Interviewer: The target is an acyl carrier protein, or one domain of it: MSNSNGEAQVREVLSTFHKDLVNLPADVDLIDSRLINSLAFISFMQDLIDASGREPDLDAVPIAKLRTIEGLVEIFFGSDEPVAQGAE

The starting binder is a nanobody, numbered sequentially along its chain: QVQLVESGGGLVQPGGRLRLSCAASGFAFRSFLMQWYRQSPGTERELVAAILSSGTFKDYGDSVKGRFTISRDNAKTTVYLEMNSLKPEDTATYYCSARKNGIDYWGRGTQVTVSS

Here is the predicted structure of the unmutated complex.
Amino acid sequence: MSNSNGEAQVREVLSTFHKDLVNLPADVDLIDSRLINSLAFISFMQDLIDASGREPDLDAVPIAKLRTIEGLVEIFFGSDEPVAQGAE
Amino acid sequence: QVQLVESGGGLVQPGGRLRLSCAASGFAFRSFLMQWYRQSPGTERELVAAILSSGTFKDYGDSVKGRFTISRDNAKTTVYLEMNSLKPEDTATYYCSARKNGIDYWGRGTQVTVSS
């Protein structure tokens, strides 16, 4: 359900790349659908690091989780180890 | 003020190697995505390699995968591009780039020429 603040933040960052992508279902593959090209993907990852304040080990994350909104929410804004929670 | 200064370019024969460096100053280097782009006359800039602020995730353009390696040294505020098995098609001006909060900054570039 229910990391709605994290999902809103992922969608906000995504909207700076493509406005039309912000309304996608959270489980659509952003790369295979050609909605984000490979050149934009690493910049998108950096922008999520900046927005979340987290530095997850992306080499240790299943790649499928990095390619969907719901996976990105879990990785960057999941409740397990939120940097923002620790700071506030 | 963000400053990025590339070095290490030059003339090299096909099959050779070069190491580019980009010395960064005027910003919190550790927190920035660092990238290398290149551009030949009459073409668009193309991404060559990128390394996240964390240093744990790297990506490469398809034409250079397996031949080029990006790395960063946060203590020296420097990003590197190790280029191996160079081809004439790698001839270009190579630019260092830094990104944070959606904003890109660029160096002035260094020329790499691969020719017999």

Where does it sit?

Designer: On a mostly helical face. The target offers hydrophobic Leu39, Ile42, Met45, Ile49 and Leu58, polar Ser43 and Gln46, and acidic Asp47 and Asp50. The binder's CDR1 and CDR2 cover much of the hydrophobic and polar surface, while CDR3 meets the acids. All structures and outcomes here are computed, and none has been tested experimentally.

Interviewer: The first variant combines L33N in CDR1 and D59I in CDR2. The binder's Leu33 rests against the target's Ile42, Ser43 and Gln46, and its Asp59 against Ile42. What happens?

Designer: It scores far below the start, with no reliable placement on the target. Making a central hydrophobic residue polar may be costly, but either mutation could be responsible.

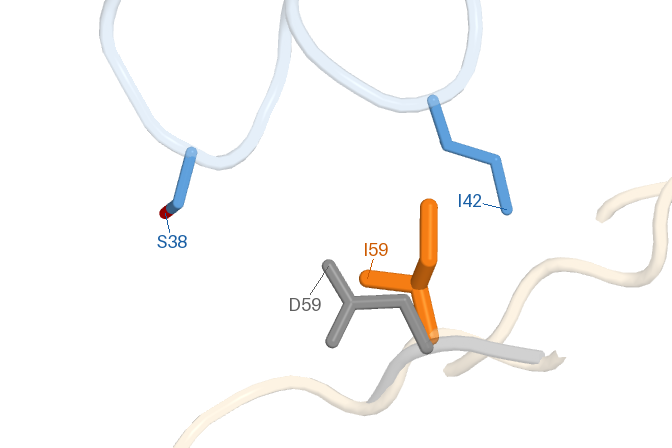
D59I overlaid on the earlier design's pose near Ser38 and Ile42, with the old side chain gray, the new one orange and target residues blue. Throughout, dashed lines are the polar contacts of just the one model drawn; the text follows the consensus of the predictions, so the two can differ.

Interviewer: What about L33F with S54T? The binder's Ser54, in CDR2, only grazes the target's Glu55.

Designer: This is a much poorer predicted binder, again without a dependable pose. An aromatic ring may be too bulky for Leu33's place, though Thr54 could contribute.

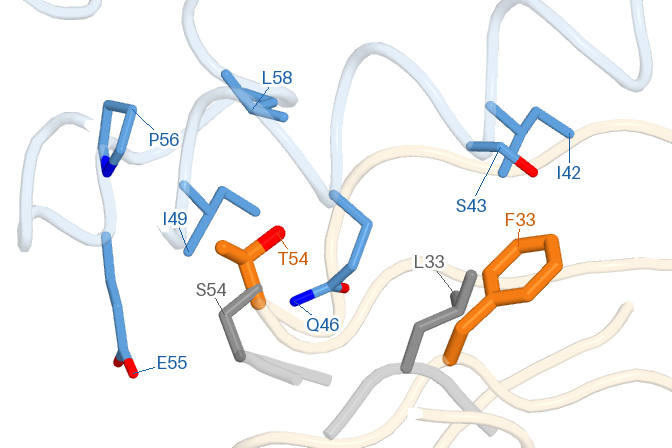
L33F and S54T, with target residues including Ile42, Gln46 and Glu55.

Interviewer: And L33F with D59T, changing two residues that touch the target's Ile42?

Designer: The predicted effect is strongly negative, and the binding position is uncertain. Suspicion falls on Phe33, which this shares with the previous variant, although neither isolates it.

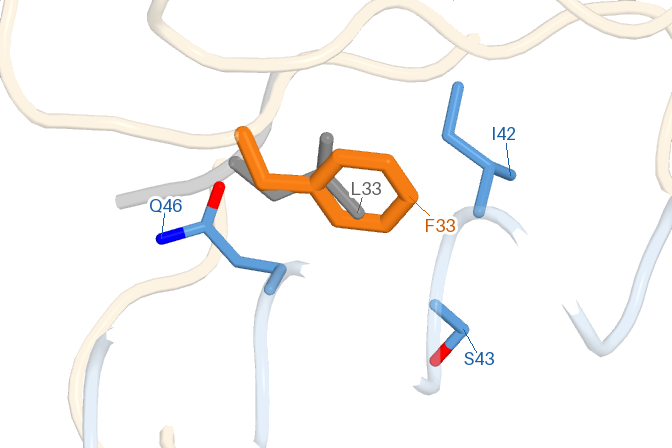
L33F beside the target's Ile42, Ser43 and Gln46.

Interviewer: The binder's Ser31, in CDR1, lightly brushes the target's Gln46 and Asp50. What does S31V do?

Designer: It scores about level with the start and is not kept. Val31 makes a backbone hydrogen bond to Gln46, and the binder's Phe57 and Asn101 gain packing, but its Ser53 loses its hydrogen bonds to Gln46. These changes may cancel.

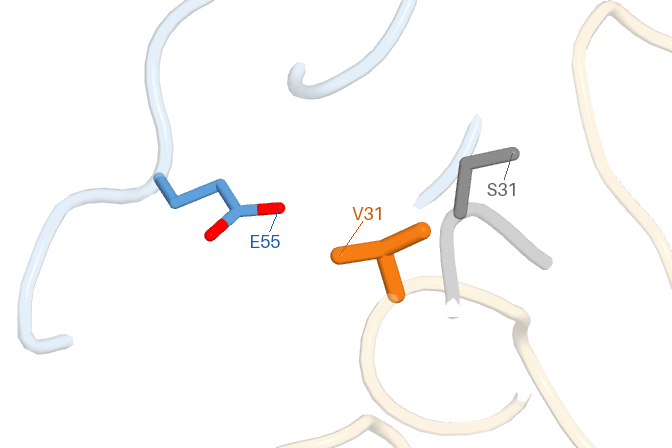
S31V with the target's Glu55.

Interviewer: R99I changes a CDR3 arginine that leans on the target's Ser43 and forms a salt bridge with Asp47. How does it fare?

Designer: It is expected to reduce affinity sharply, and no convincing complex emerges. Isoleucine has neither arginine's reach nor its charge, so Asp47 probably loses an important partner.

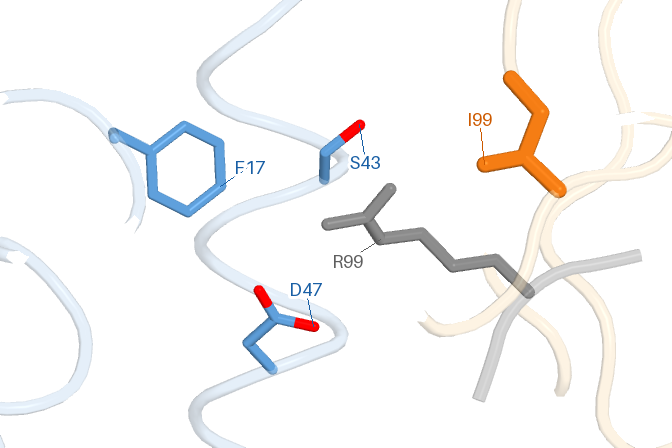
R99I with the target's Phe17, Ser43 and Asp47.

Interviewer: Next come T56A and F57Y in CDR2. Thr56 skims the target's Asp59, while Phe57 lies against its Phe41, Ile42 and Leu58.

Designer: Predicted binding is essentially unchanged, so the start remains the current lead. Ala56 still skims Asp59, and Tyr57 contacts Ile42, Leu58 and Ile63. Keeping the ring probably preserves enough hydrophobic cover.

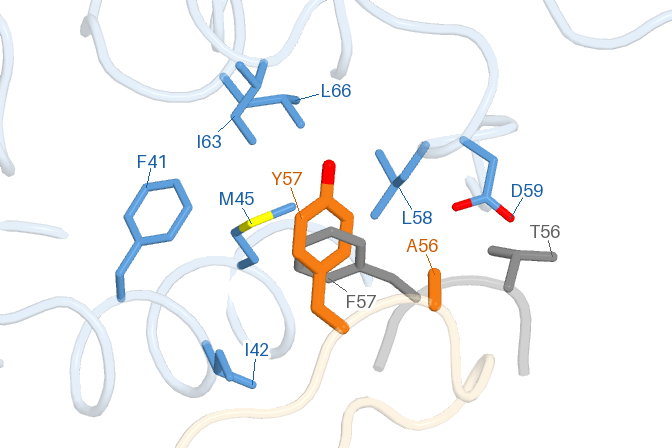
F57Y and T56A, with target residues including Ile42, Leu58, Asp59 and Ile63.

Interviewer: What if L33H alone replaces the leucine lying over the target's Ile42, Ser43 and Gln46?

Designer: That scores below the current lead. His33 keeps Gln46 and hydrogen bonds to Asp50, but leaves Ile42 and Ser43. The binder's Ser54 gains a hydrogen bond to Glu55, while its Leu52 loses Met45 and its Ser53 loses its bonds to Gln46. The new polar contacts apparently cannot make up for leucine's fit.

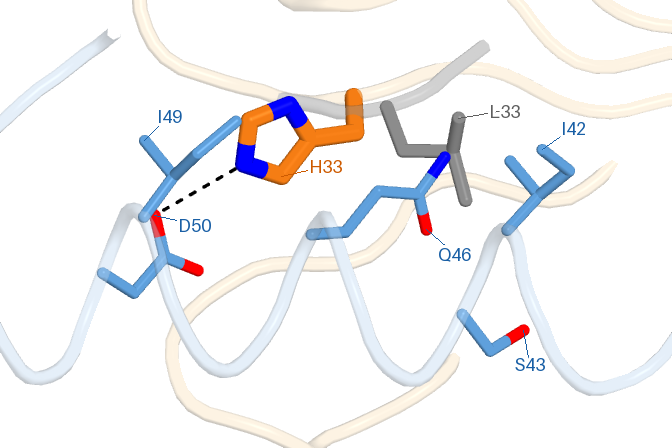
L33H among the target's Ile42, Ser43, Gln46, Ile49 and Asp50.

Interviewer: The binder's Asp104, in CDR3, has no lasting contact with the target. What comes of D104N?

Designer: It is a better predicted binder and becomes the current lead. Asn104 makes no lasting contact either, so contacts don't explain the gain. Removing a negative charge may ease repulsion from the acidic target.

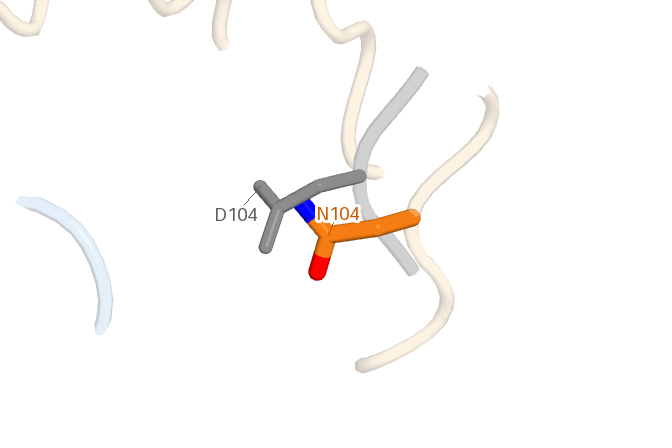
D104N, with no target residue close enough to be drawn.

Interviewer: On that background, consider L33F with L52G. Leu33 now touches the target's Ser43 and Gln46, and Leu52, in CDR2, meets Met45, Gln46 and Ile49.

Designer: The pair scores far below the current lead, with no trustworthy pose. Phenylalanine may crowd one position while glycine leaves a gap at the other, but their effects can't be separated.

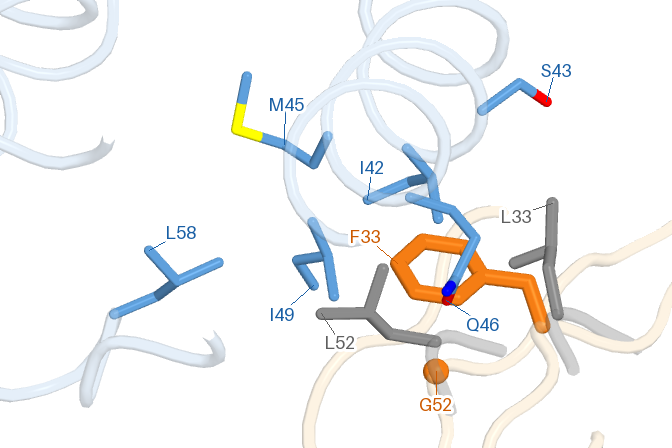
L33F and L52G overlaid on the earlier design's pose, with target residues including Met45, Gln46 and Ile49.

Interviewer: How about F32Y, where the CDR1 phenylalanine has only a glancing contact with the target's Gln46?

Designer: The predicted effect is neutral, and the mutation is left behind. Tyr32 touches Gln46 just as faintly, so its hydroxyl seems to add nothing useful.

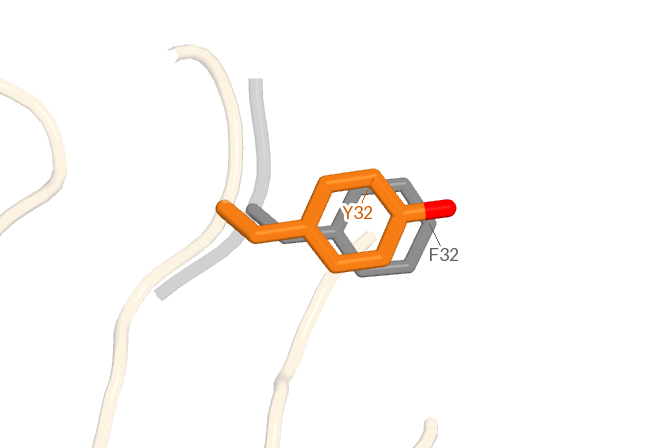
F32Y, with no target residue within drawing range.

Interviewer: Now L52G with S53A. Leu52 covers the target's Met45, Gln46 and Ile49, and Ser53 hydrogen bonds to Gln46 through both backbone and side chain.

Designer: Together they are expected to reduce affinity. Gly52 only brushes Ile42 and Gln46, and Ala53 keeps just the backbone bond, although the binder's Leu33 regains Ile42. Lost leucine packing is the likelier cause, since the S31V variant tolerates losing Ser53's bonds, but neither mutation is isolated.

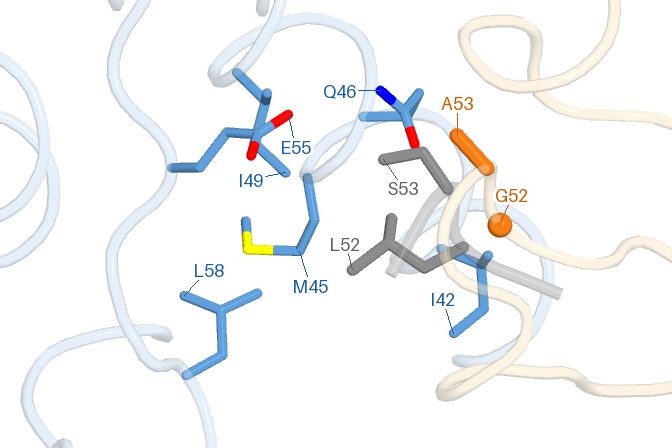
L52G and S53A, with target residues including Ile42, Met45, Gln46 and Ile49.

Interviewer: Another variant pairs S31V with G102R. Ser31 grazes the target's Gln46 and Asp50, and Gly102, in CDR3, grazes Asp47.

Designer: It scores above the current lead, and both mutations carry forward. Arg102 forms a salt bridge with the target's Glu12 and rests on Val13, while Val31 bonds to Gln46 through its backbone. The binder's Leu52 trades Ile49 for Ile42, and its Ser53 lets go of Gln46. Because S31V alone is neutral on the starting design, arginine's reach to another acid is the probable source of the gain.

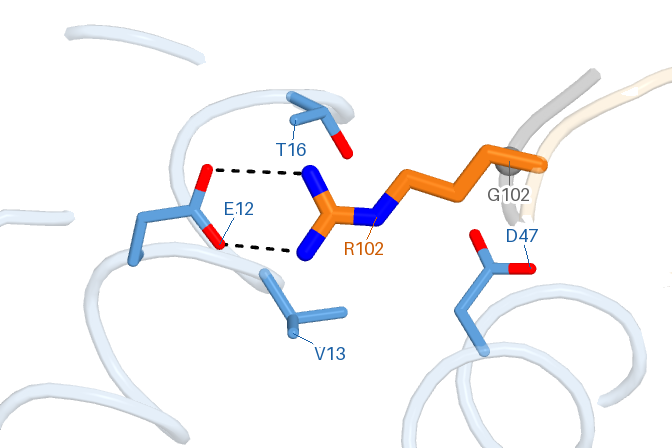
G102R with the target's Glu12, Val13, Thr16 and Asp47.

Interviewer: What does F32Y do in this new setting, where Phe32 still hardly meets the target's Gln46?

Designer: Expected affinity stays about the same, and the current lead stands. Tyr32 again makes only a faint contact with Gln46, suggesting a peripheral position that accepts either ring.

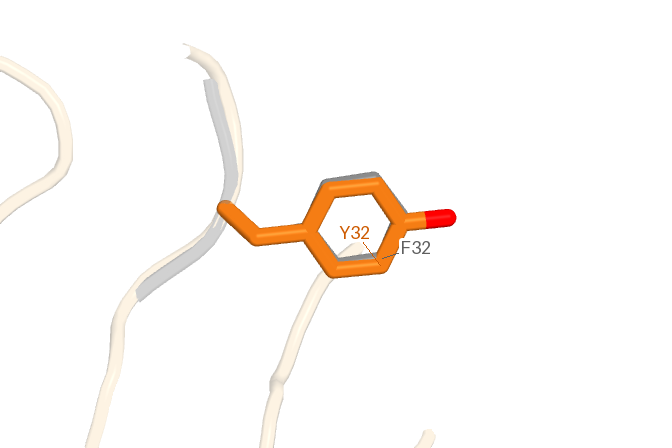
F32Y in the updated design, with no target residue near enough to show.

Interviewer: Take L33I with F57T. Leu33 touches the target's Ser43 and Gln46, with a backbone hydrogen bond to the latter, and Phe57 sits on Ile42, Leu58 and Leu66.

Designer: The result is a far poorer predicted binder. Ile33 contacts Ile42, Ser43 and Gln46 but lacks the backbone bond, and Thr57 scarcely reaches Ile42 and the target's Asp59. The binder's Arg102 also exchanges Val13 for Asp47. Losing the ring plausibly uncovers the hydrophobic patch, though isoleucine's different branching may matter too.

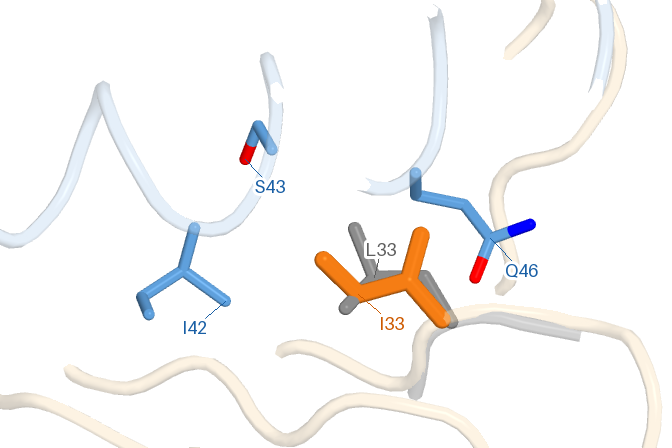
L33I against the target's Ile42, Ser43 and Gln46.

Interviewer: The binder's Ile51, in CDR2, makes only slight contact with the target's Ile42. What about I51K?

Designer: It is expected to enhance affinity and joins the current lead. Lys51 has no persistent target contact, but neighboring Leu52 recovers the target's Ile49, and Ser53 recovers its hydrogen bonds to Gln46. The benefit seems indirect, perhaps from a better seated loop or added positive charge.

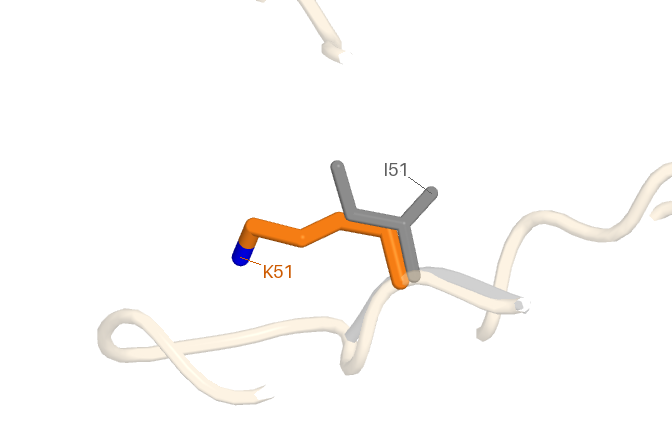
I51K, with no target residue close enough to appear.

Interviewer: And A50F, where the CDR2 alanine sits against the target's Ile42?

Designer: The predicted effect is large and negative. Phe50 still touches Ile42, but the surroundings rearrange. The binder's Leu33 and Gln35 lose the target's Ser43, and its Leu52 loses Ile49. New contacts, including Leu33 with Ile42 and Ser54 with the target's Pro56 backbone, don't compensate. The ring probably needs more room than this spot offers.

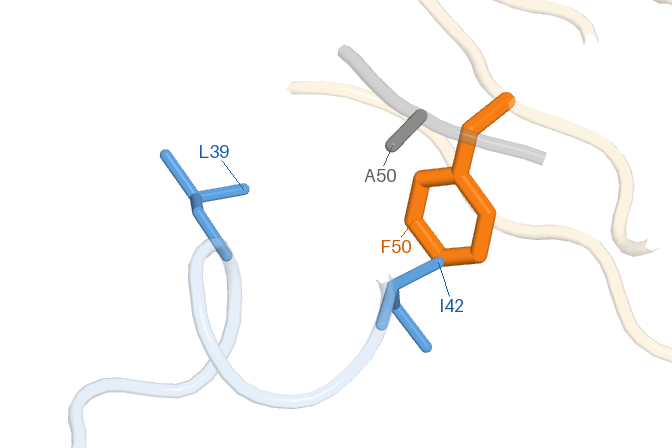
A50F beside the target's Leu39 and Ile42.

Interviewer: Which design comes out best overall?

Designer: The one carrying S31V, I51K, G102R and D104N, which scores far above the start and has a confidently predicted interface: QVQLVESGGGLVQPGGRLRLSCAASGFAFRVFLMQWYRQSPGTERELVAAKLSSGTFKDYGDSVKGRFTISRDNAKTTVYLEMNSLKPEDTATYYCSARKNRINYWGRGTQVTVSS

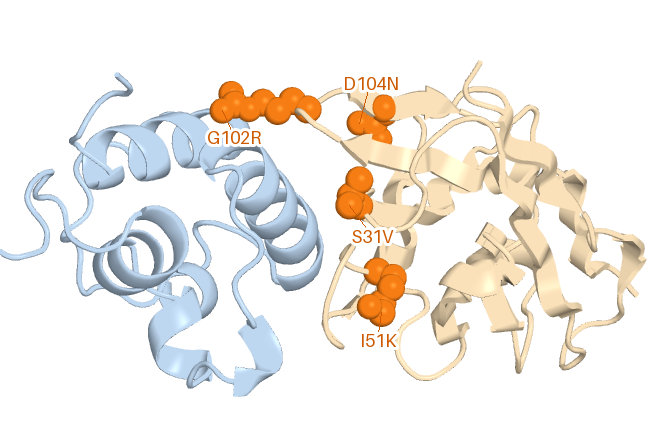
The whole final complex, with the target pale blue, the binder pale orange and side chains that differ from the start shown as orange spheres.

Interviewer: So what does this target want from a binder?

Designer: The predictions favor a closely fitted hydrophobic center. That means leucine at binder position 33 over the target's Ser43 and Gln46, small alanine at 50 against Ile42, leucine at 52 across Ile42, Met45 and Ile49, and an aromatic ring at 57 near Leu58 and Leu66. Hydrogen bonds accompany this packing, from the binder's Val31 and Ser53 to Gln46, and from its Gln35 to Ser43.

Around that center, they favor long, positively charged side chains. The binder's Arg99 pairs with the target's Asp47, Lys100 with Asp50, Arg102 with Glu12, and Arg30 with Glu55. Even without direct contact, lysine at 51 and neutral asparagine at 104 improve predicted binding.

They disfavor replacing Arg99 with isoleucine, putting a bulky ring at 50, or swapping Leu33 for histidine. Other changes at 33, replacements of the binder's Asp59, and shrinking 52 or 57 also look risky, though that evidence comes only from paired mutations.